Biochemist: The target is an aminoglycoside phosphotransferase domain-containing protein from an unclassified Alkalinema, possibly just one domain of it: MPSQAATFPGLVFECPNGNRMLVARSVKRRQISKPILQFTGMGKFSAAQRCREVAARFNFLNSSTSEYSLAYLTTGIRKNQPIVCSVEEYGAPCNQTEGVQILTLNPRDRSPARRDYALSQILVRLHHAATTTPVLVDSPPAQYLNLQELIQQSLQDTDVE

The starting design is a 70-residue minibinder: MISLEELKKIGNFFMKNPDFFSKGVDSKFVEKFFKLASDPSGSPEEIYKSLDKEQQEILEKVLEYIKKKQ

Here is the predicted structure of the unmutated complex.
Amino acid sequence: MPSQAATFPGLVFECPNGNRMLVARSVKRRQISKPILQFTGMGKFSAAQRCREVAARFNFLNSSTSEYSLAYLTTGIRKNQPIVCSVEEYGAPCNQTEGVQILTLNPRDRSPARRDYALSQILVRLHHAATTTPVLVDSPPAQYLNLQELIQQSLQDTDVE
Amino acid sequence: MISLEELKKIGNFFMKNPDFFSKGVDSKFVEKFFKLASDPSGSPEEIYKSLDKEQQEILEKVLEYIKKKQ
Repeated sequence: MPSQAATFPGLVFECPNGNRMLVARSVKRRQISKPILQFTGMGKFSAAQRCREVAARFNFLNSSTSEYSLAYLTTGIRKNQPIVCSVEEYGAPCNQTEGVQILTLNPRDRSPARRDYALSQILVRLHHAATTTPVLVDSPPAQYLNLQELIQQSLQDTDVE
Repeated sequence: MISLEELKKIGNFFMKNPDFFSKGVDSKFVEKFFKLASDPSGSPEEIYKSLDKEQQEILEKVLEYIKKKQ
């Protein structure tokens, strides 16, 4: 019944230059974050299209119009497809009925280990972009991504200058 | 014409039903709707009027569908 406040007040999510990378723009700080998430194409869906769809969903989830909150990303299965969900707390499920689907994953990533790996691959990695060092060599992929921490870090990196 | 409450119902329905592809709803329509509905400066009336007639009819049919499921 009562509307909920936005999770990230004053932020707008976008995919600048029609690109495959999602950023957050802070209207109040007049800043654009470094890229937070990256996408690749899947079948007939281009990377840019997937980025726009996620950005639109993030913006709605971050609005006072939404009943749902944008807090964590995790993975699950819905209608026999691996997906990424937004969930409101660590440990919350992503399944046929729970969680808010924001992205469909590649069918080859159906297993729990592959879904965790696929989730980690949508993060923008400086080492992955600049070197050939794989991210998962050093640690297991996370089952949940804390969006507040990721977005805050990406904005802090642009604050210095 | 739609109310703020009806706008919220439609948006939350699309969030929970990402594969709803009936009654003329496609991904481009849903993307446009989310963009408009997330804009804090837009009123429900202005949002509704920014849609063309076919899009307005689609929105009204979605709302009717949601009300019947309740």

How does it sit?

Structural biologist: Every structure and outcome here is computed by a model, with nothing measured at the bench. The binder's first two helices meet a target helix and nearby loops. From the first, Met15 lies against target Arg57, Phe60, Leu61, Tyr68 and Val100, while Asn12 and Lys16 hydrogen-bond to loop backbone. From the second, Phe34 and Ala37 flank target Phe60. Binder Asp19 and Glu31 form salt bridges with target Lys79 and Arg52, respectively.

Biochemist: The first round changes the binder's asparagine 12 to glutamate, phenylalanine 14 to tyrosine and lysine 16 to glutamate. What do they replace?

Structural biologist: Asn12 bonds to target Glu67's backbone, Phe14 grazes target Arg57, and Lys16 bonds to the backbone of target Thr97 and Gly99. The variant scores far below the start. Its pose shifts, and although Tyr14 bonds to target Glu53's backbone, both loop attachments disappear. Glutamate cannot donate hydrogen bonds as the old side chains can, which may explain it.

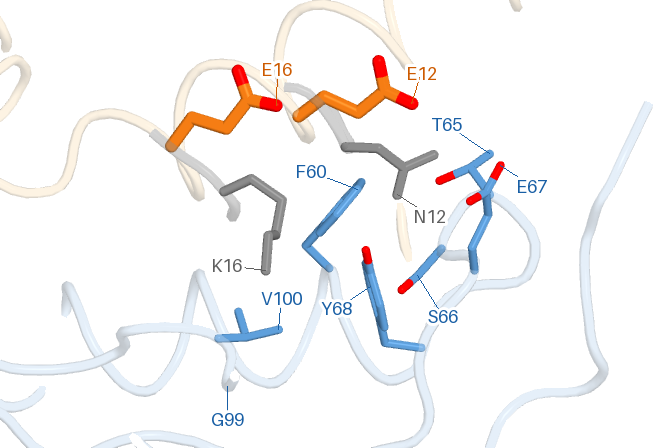
Asparagine 12 and lysine 16 to glutamate near target Glu67, Tyr68 and Gly99, with old side chains gray, new ones orange and target residues blue. In every panel, a dashed line is a polar contact in that particular model; the text follows the consensus of the predictions, so the two can differ.

Biochemist: What about phenylalanine 34 to isoleucine, alanine 37 to glutamate and serine 38 to aspartate?

Structural biologist: In the second helix, Phe34 covers target Ala56, Arg57 and Phe60, Ala37 touches Phe60, and Ser38 meets target Asn59. Predicted affinity falls sharply, and the model cannot place the binder reliably. Losing a ring and adding two acids probably suits this largely nonpolar patch poorly.

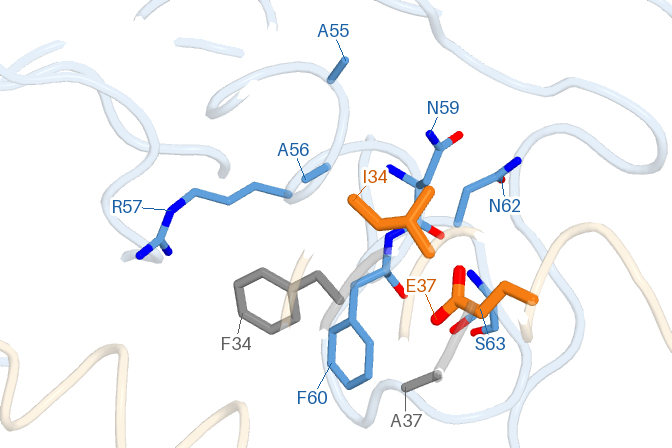
Alanine 37 to glutamate and phenylalanine 34 to isoleucine, overlaid on the starting pose by target Arg57 and Phe60.

Biochemist: And leucine 7 to asparagine, asparagine 12 to isoleucine and phenylalanine 14 to glutamate?

Structural biologist: Leu7 rests on target Thr65, Asn12 holds the adjoining loop, and Phe14 skims target Arg57. By the model, this variant is far less likely to bind, and its position is uncertain. Isoleucine has no amide for hydrogen bonding, though the two lost hydrophobic side chains could matter too.

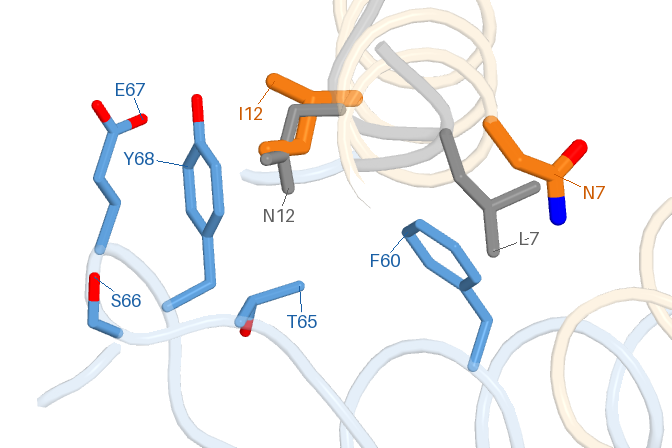
Asparagine 12 to isoleucine and leucine 7 to asparagine, beside target Thr65 through Tyr68.

Biochemist: Next come lysine 9 to methionine, serine 27 to proline and serine 38 to glycine.

Structural biologist: Lys9 has no lasting target contact, Ser27 brushes target Gln49 and Glu53, and Ser38 meets target Asn59. The design scores far below the start, with no dependable pose. Proline might disturb the second helix, but the three effects cannot be separated.

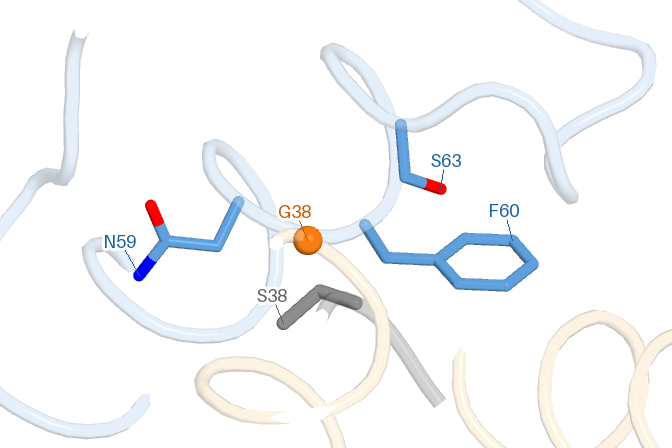
Serine 38 to glycine, near target Asn59, Phe60 and Ser63.

Biochemist: What of lysine 8 to arginine, asparagine 12 to glutamine and phenylalanine 14 to tryptophan?

Structural biologist: Lys8 leans on target Thr65, Asn12 bonds to the same loop, and Phe14 just reaches target Arg57. Predicted affinity drops steeply, and no clear arrangement emerges. All three side chains grow, so crowding is plausible, and glutamine may hold its amide too far out for the backbone bond.

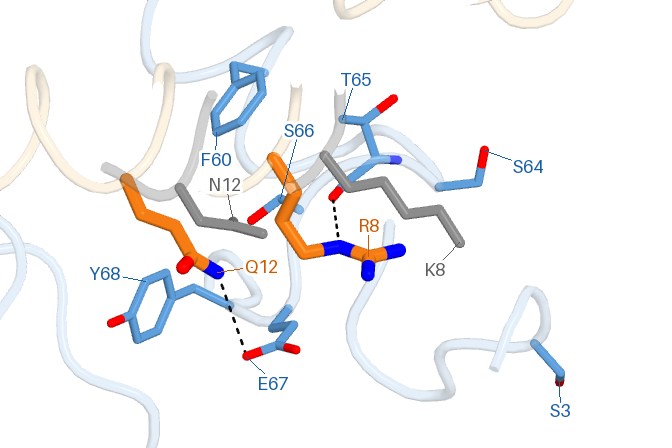
Asparagine 12 to glutamine and lysine 8 to arginine, along target Ser64 through Tyr68.

Biochemist: How about methionine 15 to isoleucine with lysine 28 to aspartate?

Structural biologist: Met15 sits among target Arg57, Phe60, Leu61, Tyr68 and Val100, while Lys28 is off the interface. This pair scores above the start and becomes the current lead. Ile15 keeps the same neighbours, and Asp28 stays clear. Binder Asn12 now touches target Phe60, and Lys16 gains a backbone bond with target Arg78. A stiffer hydrophobic side chain may seat the helix better, though either substitution could be responsible.

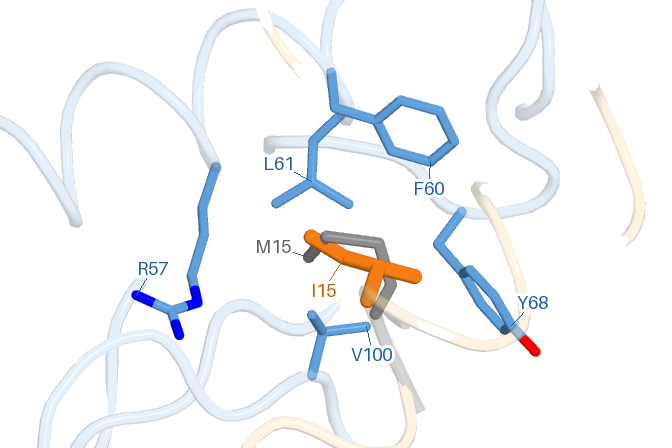
Methionine 15 to isoleucine, among target Arg57, Phe60, Leu61, Tyr68 and Val100.

Biochemist: On that lead, what happens with serine 27 to aspartate and tyrosine 48 to phenylalanine?

Structural biologist: Ser27 lightly touches target Gln49 and Glu53, and Tyr48, in the third helix, has no target partner. Predicted affinity falls. Phe48 also makes no contact, while Asp27 brings negative charge near Glu53, suggesting repulsion. Target Arg78 trades its bond with Lys16 for a salt bridge with Asp19.

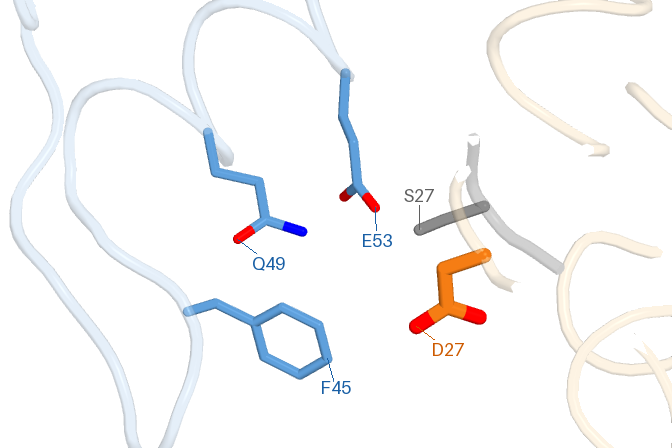
Serine 27 to aspartate, near target Phe45, Gln49 and Glu53.

Biochemist: Suppose serine 27 to aspartate comes with phenylalanine 14 to leucine instead.

Structural biologist: Ser27 has those same light contacts, and Phe14 has no steady ones in this lead. The variant scores below the current lead. Leu14 stays off the target, and Asp27 reaches target Phe45 but again lies near Glu53. The shared aspartate is the natural suspect, though it never appears alone.

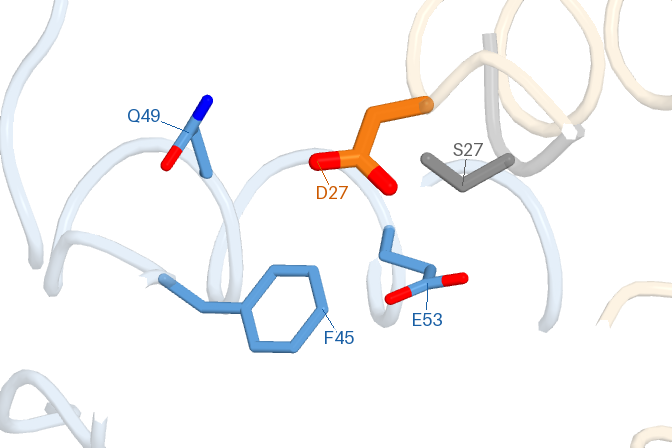
Serine 27 to aspartate, with target Phe45, Gln49 and Glu53.

Biochemist: And phenylalanine 14 to leucine with lysine 35 to serine and glycine 42 to leucine?

Structural biologist: Phe14, Lys35 in the second helix and Gly42 in a loop all lack steady target contacts. Predicted affinity rises, making this the current lead. Ser35 grazes target Ala56, neither leucine engages, and target Arg78 switches from Lys16 to Asp19. That switch also occurs in a variant that scores lower, so the contacts do not explain the gain.

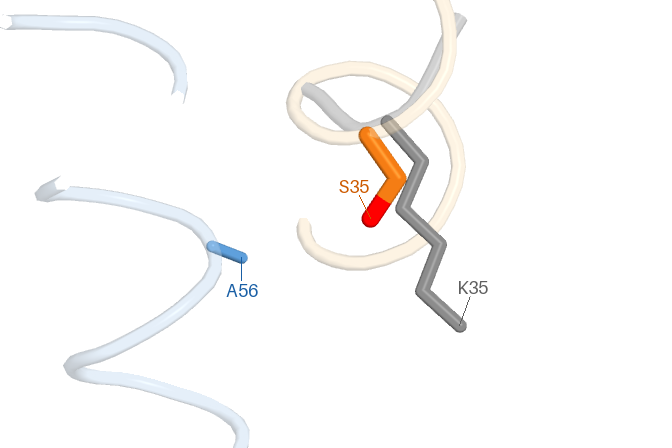
Lysine 35 to serine, beside target Ala56.

Biochemist: What about isoleucine 15 to tyrosine and lysine 16 to glutamine?

Structural biologist: Ile15 occupies the hollow between target Phe60, Tyr68 and Val100, and Lys16 bonds to the backbone of target Thr97 and Gly99. The model finds binding much less likely and settles on no pose. Tyrosine may be too large, and the shorter, uncharged glutamine may miss the loop.

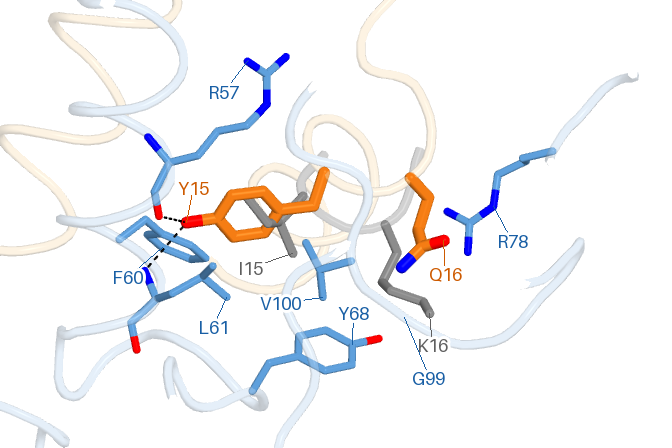
Isoleucine 15 to tyrosine and lysine 16 to glutamine, near target Phe60, Tyr68, Gly99 and Val100.

Biochemist: Now serine 35 to tryptophan, serine 38 to glycine and leucine 51 to phenylalanine.

Structural biologist: Ser35 just reaches target Ala56, Ser38 lies on target Asn59, and Leu51 is in a loop off the interface. The variant scores above the current lead and replaces it. Trp35 spans target Glu14 and Ala56, Gly38 skims target Asn59, Phe60 and Ser63, and Phe51 makes no contact. The broad ring's extra coverage may outweigh Ala37's lost backbone bond to target Thr65, though no variant isolates it. Gly38 is evidently tolerated here.

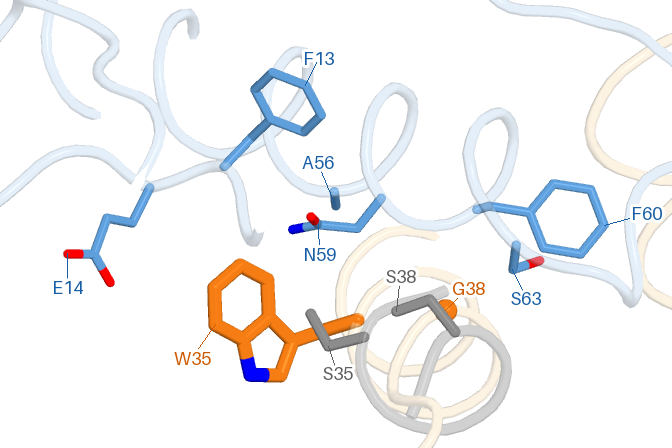
Serine 35 to tryptophan and serine 38 to glycine, by target Glu14, Ala56, Asn59 and Phe60.

Biochemist: How do glycine 11 to tryptophan and serine 27 to tyrosine fare?

Structural biologist: Gly11, in the first helix, brushes target Phe60, and Ser27 brushes target Glu53. Predicted affinity falls a long way, leaving the placement unresolved. Glycine may leave room for Phe60 that tryptophan would fill, although the tyrosine could also interfere.

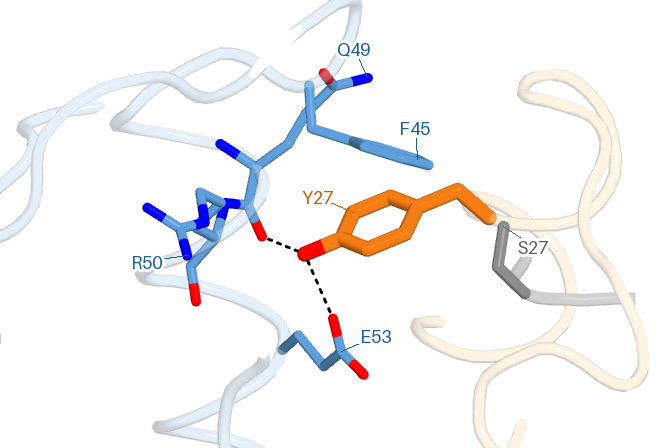
Serine 27 to tyrosine, near target Phe45, Gln49, Arg50 and Glu53.

Biochemist: And asparagine 12 to leucine, valine 30 to alanine and alanine 37 to isoleucine?

Structural biologist: Asn12 now bonds to the backbone of target Thr65 and Glu67, Val30 grazes target Arg57, and Ala37 rests on target Phe60. This scores far below the current lead, without a trustworthy pose. Leucine resembles asparagine in size but cannot make those bonds, and isoleucine may crowd Phe60.

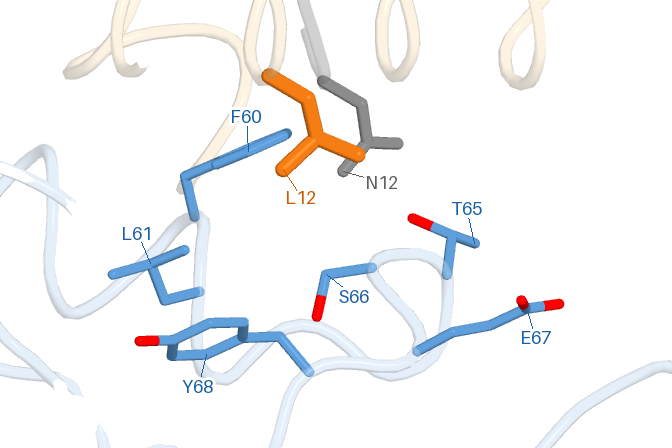
Asparagine 12 to leucine, beside target Phe60 and Thr65 through Tyr68.

Biochemist: What follows from glycine 11 to isoleucine, isoleucine 15 to leucine and phenylalanine 34 to arginine?

Structural biologist: All three old residues border target Phe60, and Ile15 and Phe34 also touch target Arg57. Binding becomes far less likely by the model, which finds no convincing fit. Arginine beside Arg57 could repel, and bulk at position 11 could clash. Leucine's own effect remains unknown.

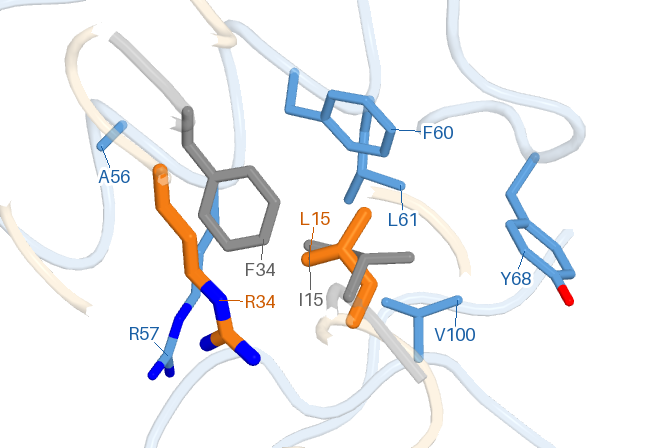
Isoleucine 15 to leucine and phenylalanine 34 to arginine, around target Ala56, Arg57, Phe60 and Tyr68.

Biochemist: What about lysine 8 to tyrosine and serine 27 to lysine?

Structural biologist: Lys8 lies on target Thr65, and Ser27 skims target Glu53. Predicted affinity falls sharply. Yet Tyr8 keeps the Thr65 contact, and Lys27 touches target Phe45 and forms a salt bridge with Glu53. These contacts leave the drop unexplained, and show that a new charge pair does not guarantee improvement.

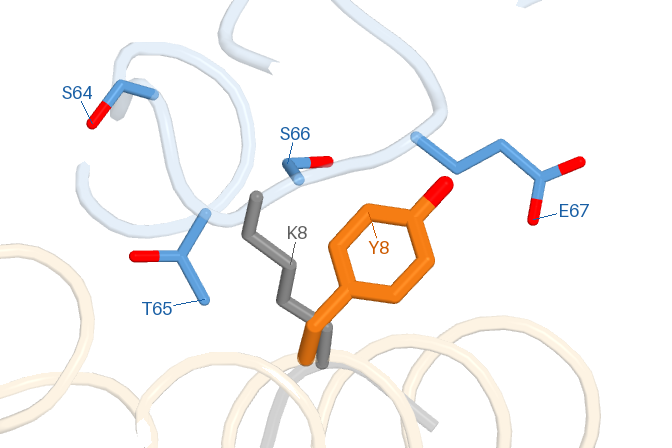
Lysine 8 to tyrosine, along target Ser64 through Glu67.

Biochemist: And serine 27 to aspartate, phenylalanine 29 to leucine and glutamate 31 to alanine?

Structural biologist: Ser27 brushes target Glu53, Phe29 has no target partner, and Glu31 pairs with target Arg52 while lying near Glu53. The design scores below the current lead. Leu29 makes no contact, Ala31 merely grazes target Ala56, and Asp27 sits near Glu53. Losing the salt bridge while keeping an acid beside Glu53 probably contributes.

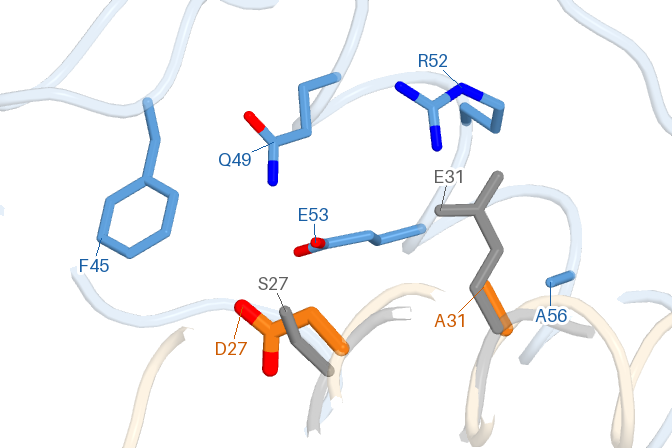
Glutamate 31 to alanine and serine 27 to aspartate, near target Arg52, Glu53 and Ala56.

Biochemist: Which design is best overall?

Structural biologist: The lead from round eleven, which scores far above the start and has a confidently predicted interface. It carries Leu14, Ile15, Asp28, Trp35, Gly38, Leu42 and Phe51: MISLEELKKIGNFLIKNPDFFSKGVDSDFVEKFFWLAGDPSLSPEEIYKSFDKEQQEILEKVLEYIKKKQ

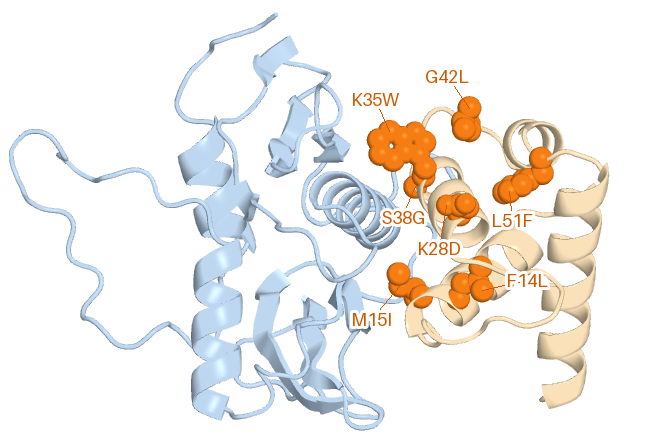
The final complex, with the target pale blue, the binder pale orange and side chains that differ from the start as orange spheres.

Biochemist: So what does this target want from a binder?

Structural biologist: The predictions favor a snug nonpolar surround for target Phe60: isoleucine at binder position 15, phenylalanine at 34, and small residues at 11 and 37. Tryptophan at 35, alongside glycine at 38, extends the coverage to target Glu14. They also favor Asn12 and Lys16 bonding to loop backbone, with Asp19 facing target Arg78 and Lys79, and Glu31 facing target Arg52.

Since substitutions always come in groups, individual credit is uncertain. Still, the predictions argue against charge or extra bulk around Phe60, and against replacing Asn12, Lys16 or Ser27, as every variant that does so scores lower.